Interviewer: The target is a helicase ATP-binding domain-containing protein from Eurotiomycetes, with this sequence: MFERSMLENIIVAMDTGSGKTHVALLRIRAELERSPCTKSLIVWFLAPHVELCNQQYRELCKGLPATKIKLLVGSDNVHRWSEQSIWDAALDHVRLVISTHKILEDALAHNFVKLETLSLLVFDEEAHHCVRKHPANAIMQRFYHPRRMKLGFDSVPHILGLTASPIQSKLKQLK

The starting minibinder reads: NPPFRIIVISDHGKKGKDNKDFFASIIDMVFIFMKGGNITYEEIRKIVIEQLKNFKVSEDEISEIIKEVFKEVQ

In silico complex, binder last:
Amino acid sequence: MFERSMLENIIVAMDTGSGKTHVALLRIRAELERSPCTKSLIVWFLAPHVELCNQQYRELCKGLPATKIKLLVGSDNVHRWSEQSIWDAALDHVRLVISTHKILEDALAHNFVKLETLSLLVFDEEAHHCVRKHPANAIMQRFYHPRRMKLGFDSVPHILGLTASPIQSKLKQLK
Amino acid sequence: NPPFRIIVISDHGKKGKDNKDFFASIIDMVFIFMKGGNITYEEIRKIVIEQLKNFKVSEDEISEIIKEVFKEVQ
Repeated sequence: MFERSMLENIIVAMDTGSGKTHVALLRIRAELERSPCTKSLIVWFLAPHVELCNQQYRELCKGLPATKIKLLVGSDNVHRWSEQSIWDAALDHVRLVISTHKILEDALAHNFVKLETLSLLVFDEEAHHCVRKHPANAIMQRFYHPRRMKLGFDSVPHILGLTASPIQSKLKQLK
Repeated sequence: NPPFRIIVISDHGKKGKDNKDFFASIIDMVFIFMKGGNITYEEIRKIVIEQLKNFKVSEDEISEIIKEVFKEVQ
């Protein structure tokens, strides 16, 4: 397995959902060791809905007991955080954030969070019938790739993608 | 240097449809990652085929899945 710079953008495909969390923990732990807390870099974990955000928050807290982890979901009234000082206070000493895609998209769009402060983006996705409307598209198209193409791969966070279990996600998307 | 690396951790038997859906999930993620990334269909196809060459999936099956997802992204 190449674990050097060329493997820093990784898609992990697994048959089981529980194995995905273990892989994510290993990658996040390695990233936190690679990016010392003195640089104030944040790992941002994205899940497609609040239920999965809560589930992964509980698992990540268990696997990273010494890490300051922040869960940002709609019940926290994050849409009302209209000042940089509110964001700075909320993320103070935070090393890992878990949220829905829309929360990060909005924070980037309002410049309350800057892409250069992120060291790793983790996408814990369900399979989608329509990739065209995937919520991660805005983050990638509006923020990640424009910066990457202008300033190179060293200027953007590393990416970890965790694919969905095909059976469970296919049934959910048939609606 | 490819823009991503695919790592497969799977116990796949001879399950044709399950394999197709599994690889479709991988390819969905590739297109999500590369949205707005100035990468062509042929570049994606080449990278995916090279990285999945050691699995029980043919280049024709991968190309069919990529074509299907690419049409959806349009």

Designer: All structures and outcomes here come from computation, not from experiment.

Interviewer: How does a binder with tyrosine in place of both Ile6 and Lys35 stack up against the start?

Designer: Far behind it, as predicted. On the binder's strand, position 6 only grazes target Ile11 either way. In a loop, Lys35 rests against target Asn137 and Gln141, whereas tyrosine merely brushes Gln141 and His145. The binder shifts, losing backbone hydrogen bonds to target Ile11 and Ala13. Weaker strand pairing may explain the drop, but neither mutation can be blamed alone.

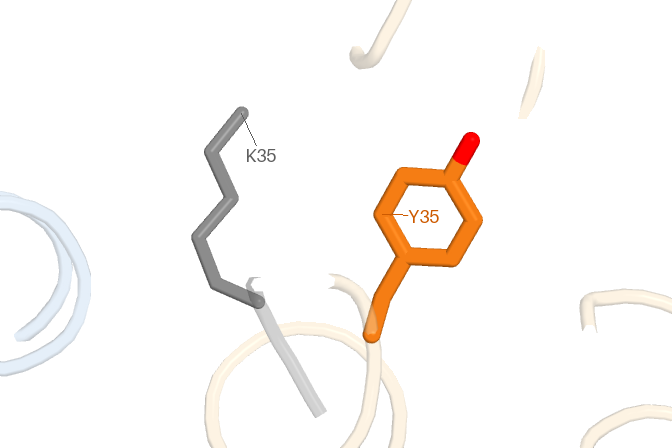
Tyrosine (orange) in place of Lys35 (gray), with the old binder laid onto the new pose and no target residue (otherwise blue) near enough to draw. The close-ups each come from a single predicted structure, whose polar contacts are dashed; the text goes by what most predictions agree on, which may be fewer bonds.

Interviewer: Evaluate leucine in place of Phe4: better binder, worse or equivalent?

Designer: A worse binder, by prediction. This loop residue keeps its contact with target Asn9 and adds Ile11, so the contacts don't explain the loss.

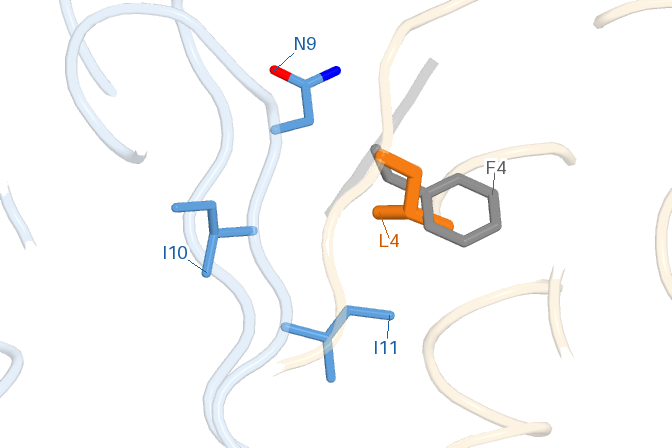
Leucine in place of Phe4, beside target Asn9, Ile10 and Ile11.

Interviewer: What is the consequence of leucine in place of Asp28, in the first helix?

Designer: Reduced binding is expected. The side chain moves from target Val131 to His134. Despite gains elsewhere, the binder's Lys35 loses target Asn137 and Gln141, and its Gly37 loses a hydrogen bond to target Arg148. Disturbing that loop may be the cost.

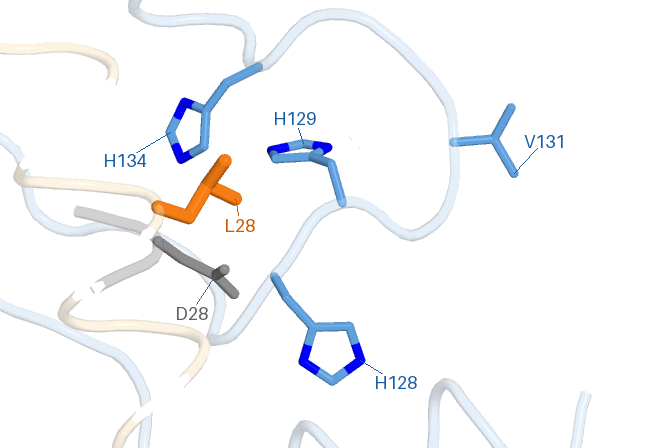
Leucine in place of Asp28, near target His129, Val131 and His134.

Interviewer: Is leucine in place of Pro2, with methionine in place of Ile26, likely to be harmful?

Designer: Yes, it is predicted to be very harmful. Loop position 2 gives up a faint touch on target Met6. In the first helix, methionine still meets target Ala13, but binder Ile7 loses its backbone bond there, and binder Val30 leaves target Ile11. The longer side chain might crowd the strand pairing, though this step doesn't isolate it.

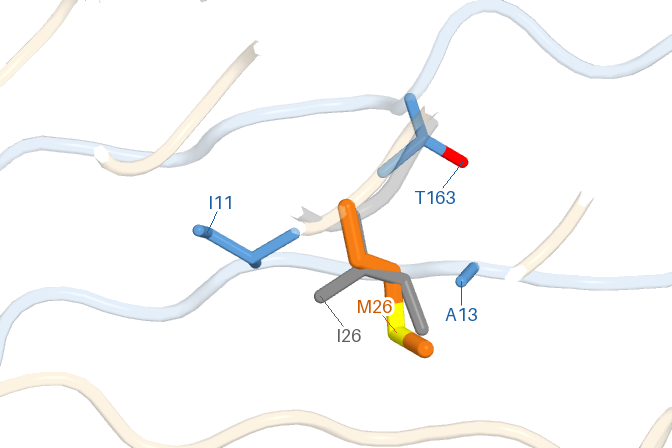
Methionine in place of Ile26, near target Ile11, Ala13 and Thr163.

Interviewer: Is arginine in place of Met34 worth synthesizing for tighter binding?

Designer: No, it is expected to bind far worse. Met34, in the first helix, only skims target His145. The variant cannot be placed reliably on the target, so there are no new contacts to interpret.

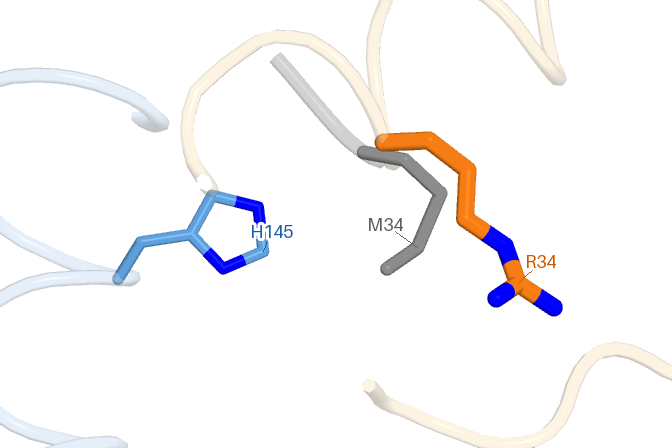
Arginine in place of Met34, with target His145.

Interviewer: With threonine in place of Ile7 and serine in place of Phe33, does the binder hold on as well?

Designer: No, much less well in the model. From the first helix, Phe33 lies against target Ile11, Phe123, Ile159 and Gly161. Serine abandons that hydrophobic patch, keeping just the backbone bond to target His145. On the strand, position 7 loses target Ile10 and pairs with Asn9 and Ile11 instead of Ile11 and Ala13. Both the vacated patch and the slipped register could contribute.

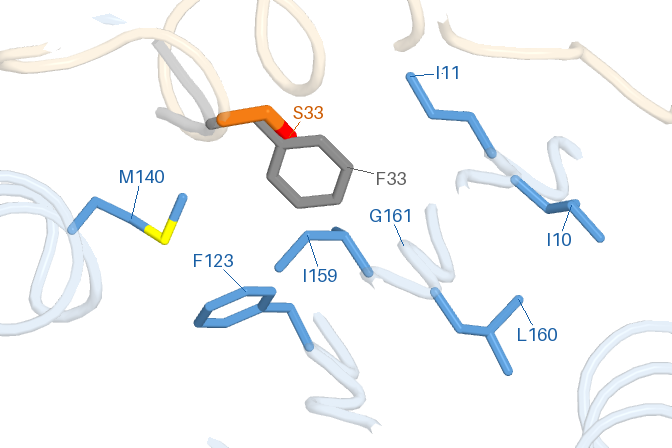
Serine in place of Phe33, facing target Ile11, Phe123, Ile159 and Gly161.

Interviewer: How does tryptophan in place of Arg5, with glutamate in place of Lys35, compare with the working design?

Designer: It is predicted to fall behind. Tryptophan keeps the strand's backbone bonds and adds contacts with target Arg4 and Glu8. Glutamate trades target Asn137 and Gln141 for His145 and a salt bridge to Arg148, which loses its bond to binder Gly37. Added contacts evidently need not make a better interface.

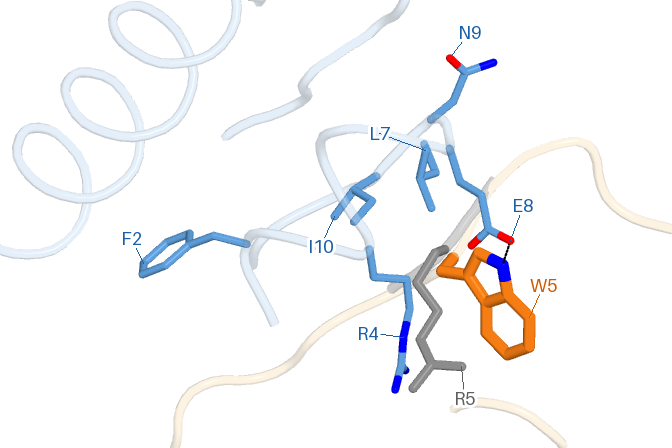
Tryptophan in place of Arg5, beside target Arg4, Glu8 and Asn9.

Interviewer: Is leucine in place of Phe22 better, worse or equivalent?

Designer: Equivalent in predicted binding. This first-helix residue keeps target Ala13 and Met14 but lets go of Pro166, which binder Asp21 picks up. The aromatic ring seems dispensable. The start remains the working design.

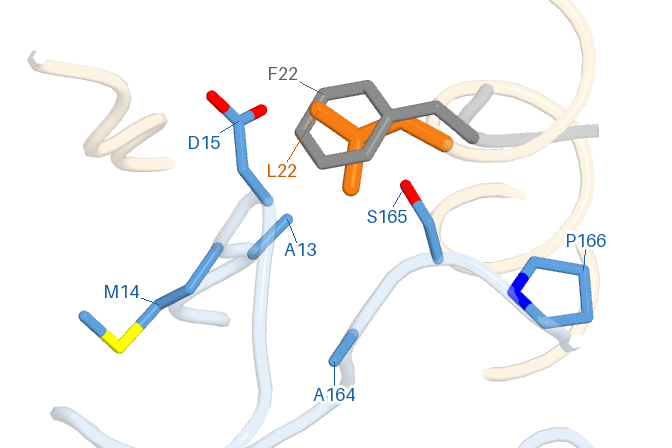
Leucine in place of Phe22, near target Ala13, Met14 and Pro166.

Interviewer: Summarise the effect of valine in place of Lys35.

Designer: Enhanced binding is predicted, and the mutation joins the working design. Valine keeps target Asn137 and Gln141 and adds Met140, so a compact nonpolar side chain appears to suit this target helix. Elsewhere, binder Ser25 gains a hydrogen bond to the backbone of target Ala164, and binder Phe31 takes over from Val73 against target Val131.

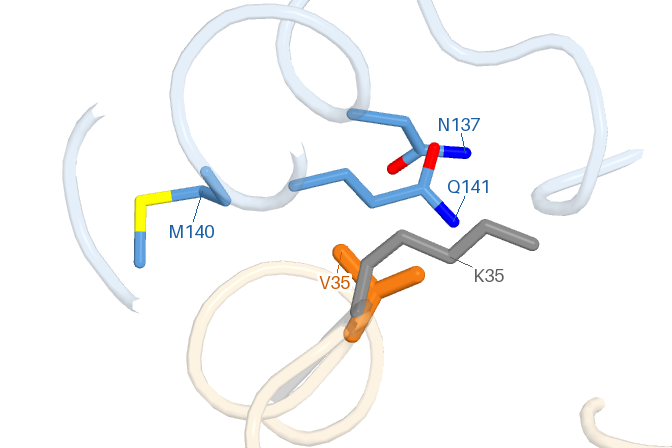
Valine in place of Lys35, beside target Asn137, Met140 and Gln141.

Interviewer: Is arginine in place of Asp28, with leucine in place of Ile32, likely to hurt?

Designer: No, the pair is predicted to help, and both are carried forward. Position 28 moves from target Val131 to His129. A helical turn away, Ile32 touches target His134, whereas leucine settles among Phe123, Cys130, Ala136, Asn137 and Met140. Filling that largely nonpolar pocket plausibly outweighs a few losses, including binder Val35's contact with Met140, but the credit belongs to the pair.

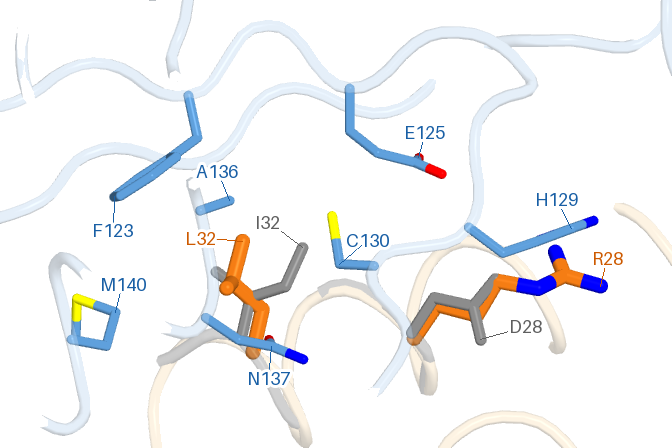
Leucine in place of Ile32 and arginine in place of Asp28, near target Phe123, His129, Cys130 and Met140.

Interviewer: Is lysine in place of Glu61 worth making?

Designer: Probably not; computed binding looks unchanged. Neither residue at this third-helix position engages the target steadily, although binder Arg28 gains a salt bridge to target Glu126.

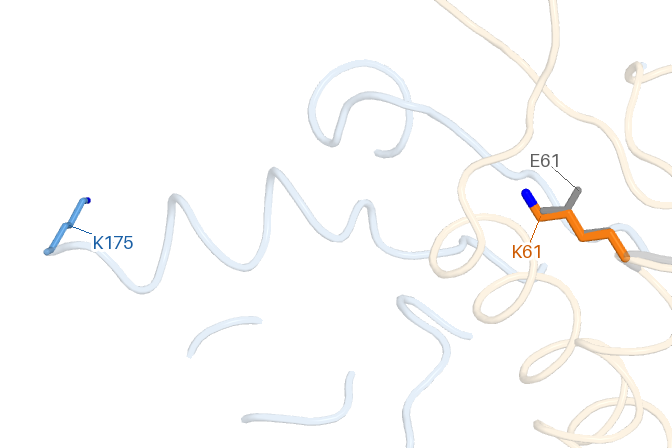
Lysine in place of Glu61, with target Lys175.

Interviewer: Does the binder hold on as well with glutamine in place of Ser10 and isoleucine in place of Asp21?

Designer: Yes, just as well in the model. Loop position 10 grazes target Asp15 before and after, and position 21, in the first helix, has no lasting contact either way. A new backbone bond from binder Asp11 to target Asp15 brings no evident benefit.

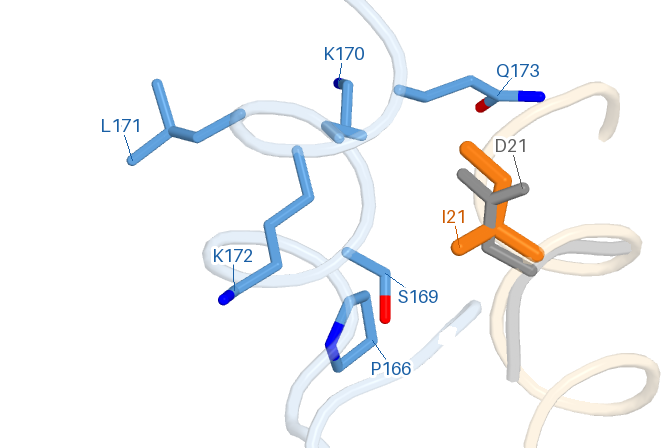
Isoleucine in place of Asp21, with target Pro166, Ser169 and Leu171.

Interviewer: Where does glutamate in place of Asp18, with threonine in place of Val73, stand against the working design?

Designer: Roughly level, by prediction. Loop position 18 loses a faint touch on target Pro166. In the third helix, Val73 brushes target Cys130, Val131 and Arg132, and threonine brushes only Cys130. Both sites look peripheral.

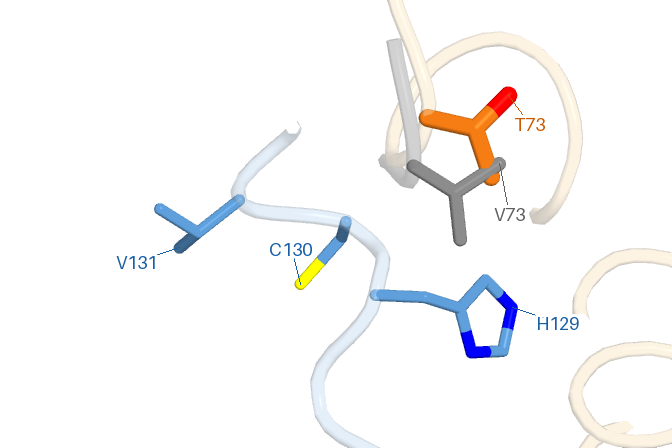
Threonine in place of Val73, near target His129, Cys130 and Val131.

Interviewer: Evaluate methionine in place of Phe22 with glutamine in place of Glu43.

Designer: A worse binder is predicted. Methionine keeps target Ala13 but loses Met14, which both phenylalanine and leucine reach. Position 43, in the second helix, has no steady contact either way, so suspicion falls on position 22, although the step doesn't separate them.

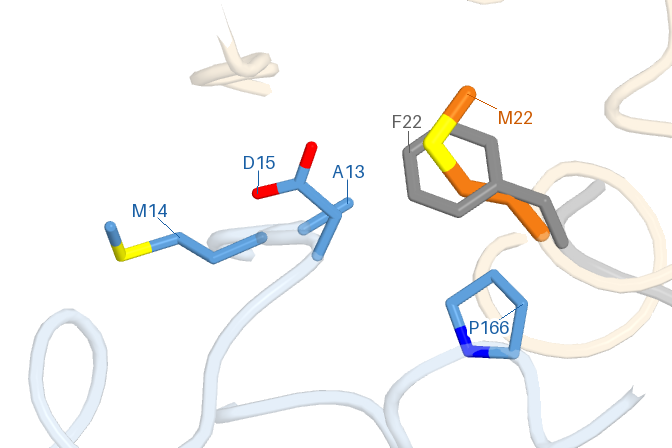
Methionine in place of Phe22, near target Ala13, Met14 and Pro166.

Interviewer: What follows from arginine in place of His12 and leucine in place of Phe33?

Designer: Essentially unaltered binding is expected, though the pose shifts. Loop position 12 loses its hydrogen bond and packing with target Asp15. Leucine keeps target Ile11, Ile159 and the backbone bond to His145, exchanging Asn9, Ile10 and Gly161 for Phe123 and Met140. Unlike serine, it still covers the hydrophobic patch, which may be why it is tolerated.

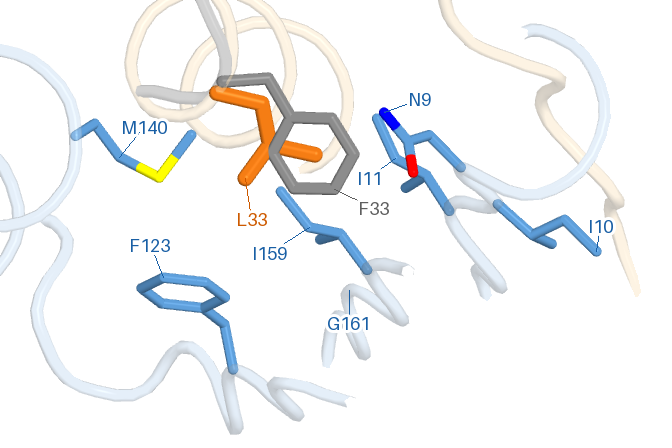
Leucine in place of Phe33, facing target Ile11, Phe123, Met140 and Ile159.

Interviewer: Is isoleucine in place of Asp21, with leucine in place of Glu68, likely to be harmful?

Designer: No, it is predicted to be neutral. Isoleucine reaches target Pro166 this time, without apparent reward, and position 68 in the third helix still has no stable target contact.

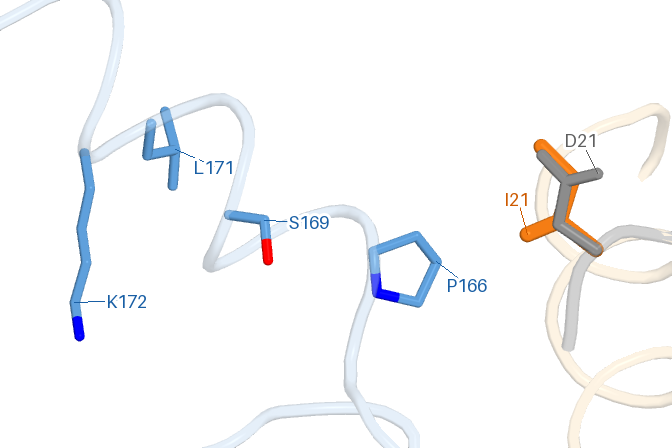
Isoleucine in place of Asp21, near target Pro166, Leu171 and Lys172.

Interviewer: Is threonine in place of Val73 worth synthesizing on its own?

Designer: Probably not; modelled binding stays about the same. Threonine rests against target Cys130, which valine only brushes. Binder Arg28 also reaches Cys130, while binder Arg5 approaches the like-charged target Arg4. The working design stays as it is.

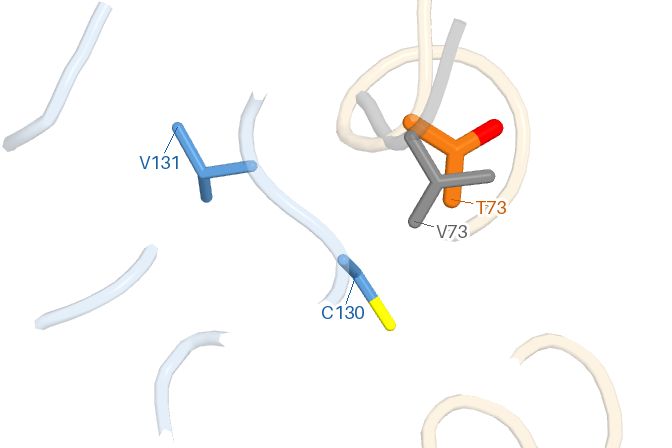
Threonine in place of Val73, beside target Cys130 and Val131.

Interviewer: Which design is best overall?

Designer: The one with arginine in place of Asp28, leucine in place of Ile32 and valine in place of Lys35. It is predicted to bind far better than the start, with a confidently modelled interface. Its sequence is: NPPFRIIVISDHGKKGKDNKDFFASIIRMVFLFMVGGNITYEEIRKIVIEQLKNFKVSEDEISEIIKEVFKEVQ

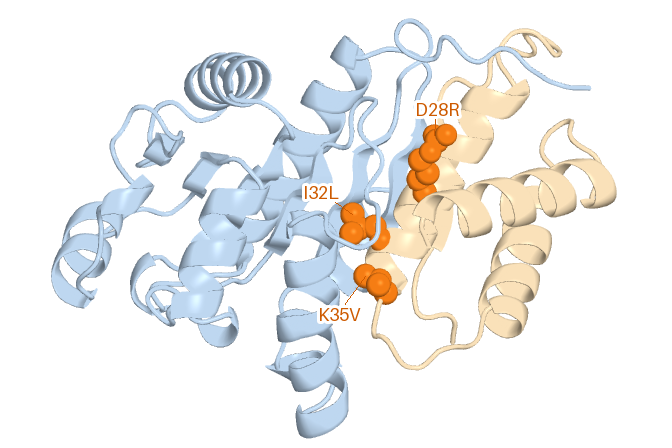
The final complex, with the target pale blue, the binder pale orange and the mutated side chains as orange spheres.

Interviewer: So what does this target want from a binder?

Designer: The predictions favor a strand whose positions 5, 7 and 9 pair, backbone to backbone, with target Asn9, Ile11 and Ala13, with isoleucines at 6, 7 and 9 packed alongside. They also favor a hydrophobic face on the first helix. That means phenylalanine or leucine at 22 reaching target Ala13 and Met14, binder Ile26, Met29 and Val30 covering the target's strands, and phenylalanine or perhaps leucine at 33 against target Ile11 and Ile159.

The predicted gains lie between target His129 and Gln141: compact valine at binder position 35, and leucine at 32 together with arginine at 28. The backbone bond from binder Gly37 to target Arg148 also looks worth preserving.

The predictions argue against disturbing the strand pairing, and against leucine at 4 or 28 and arginine at 34. Serine at 33, threonine at 7, methionine at 22 or 26, and tyrosine or glutamate at 35 are suspect too, though each appears only alongside another mutation. Mutations at the rim or away from the interface mostly leave predicted binding unchanged.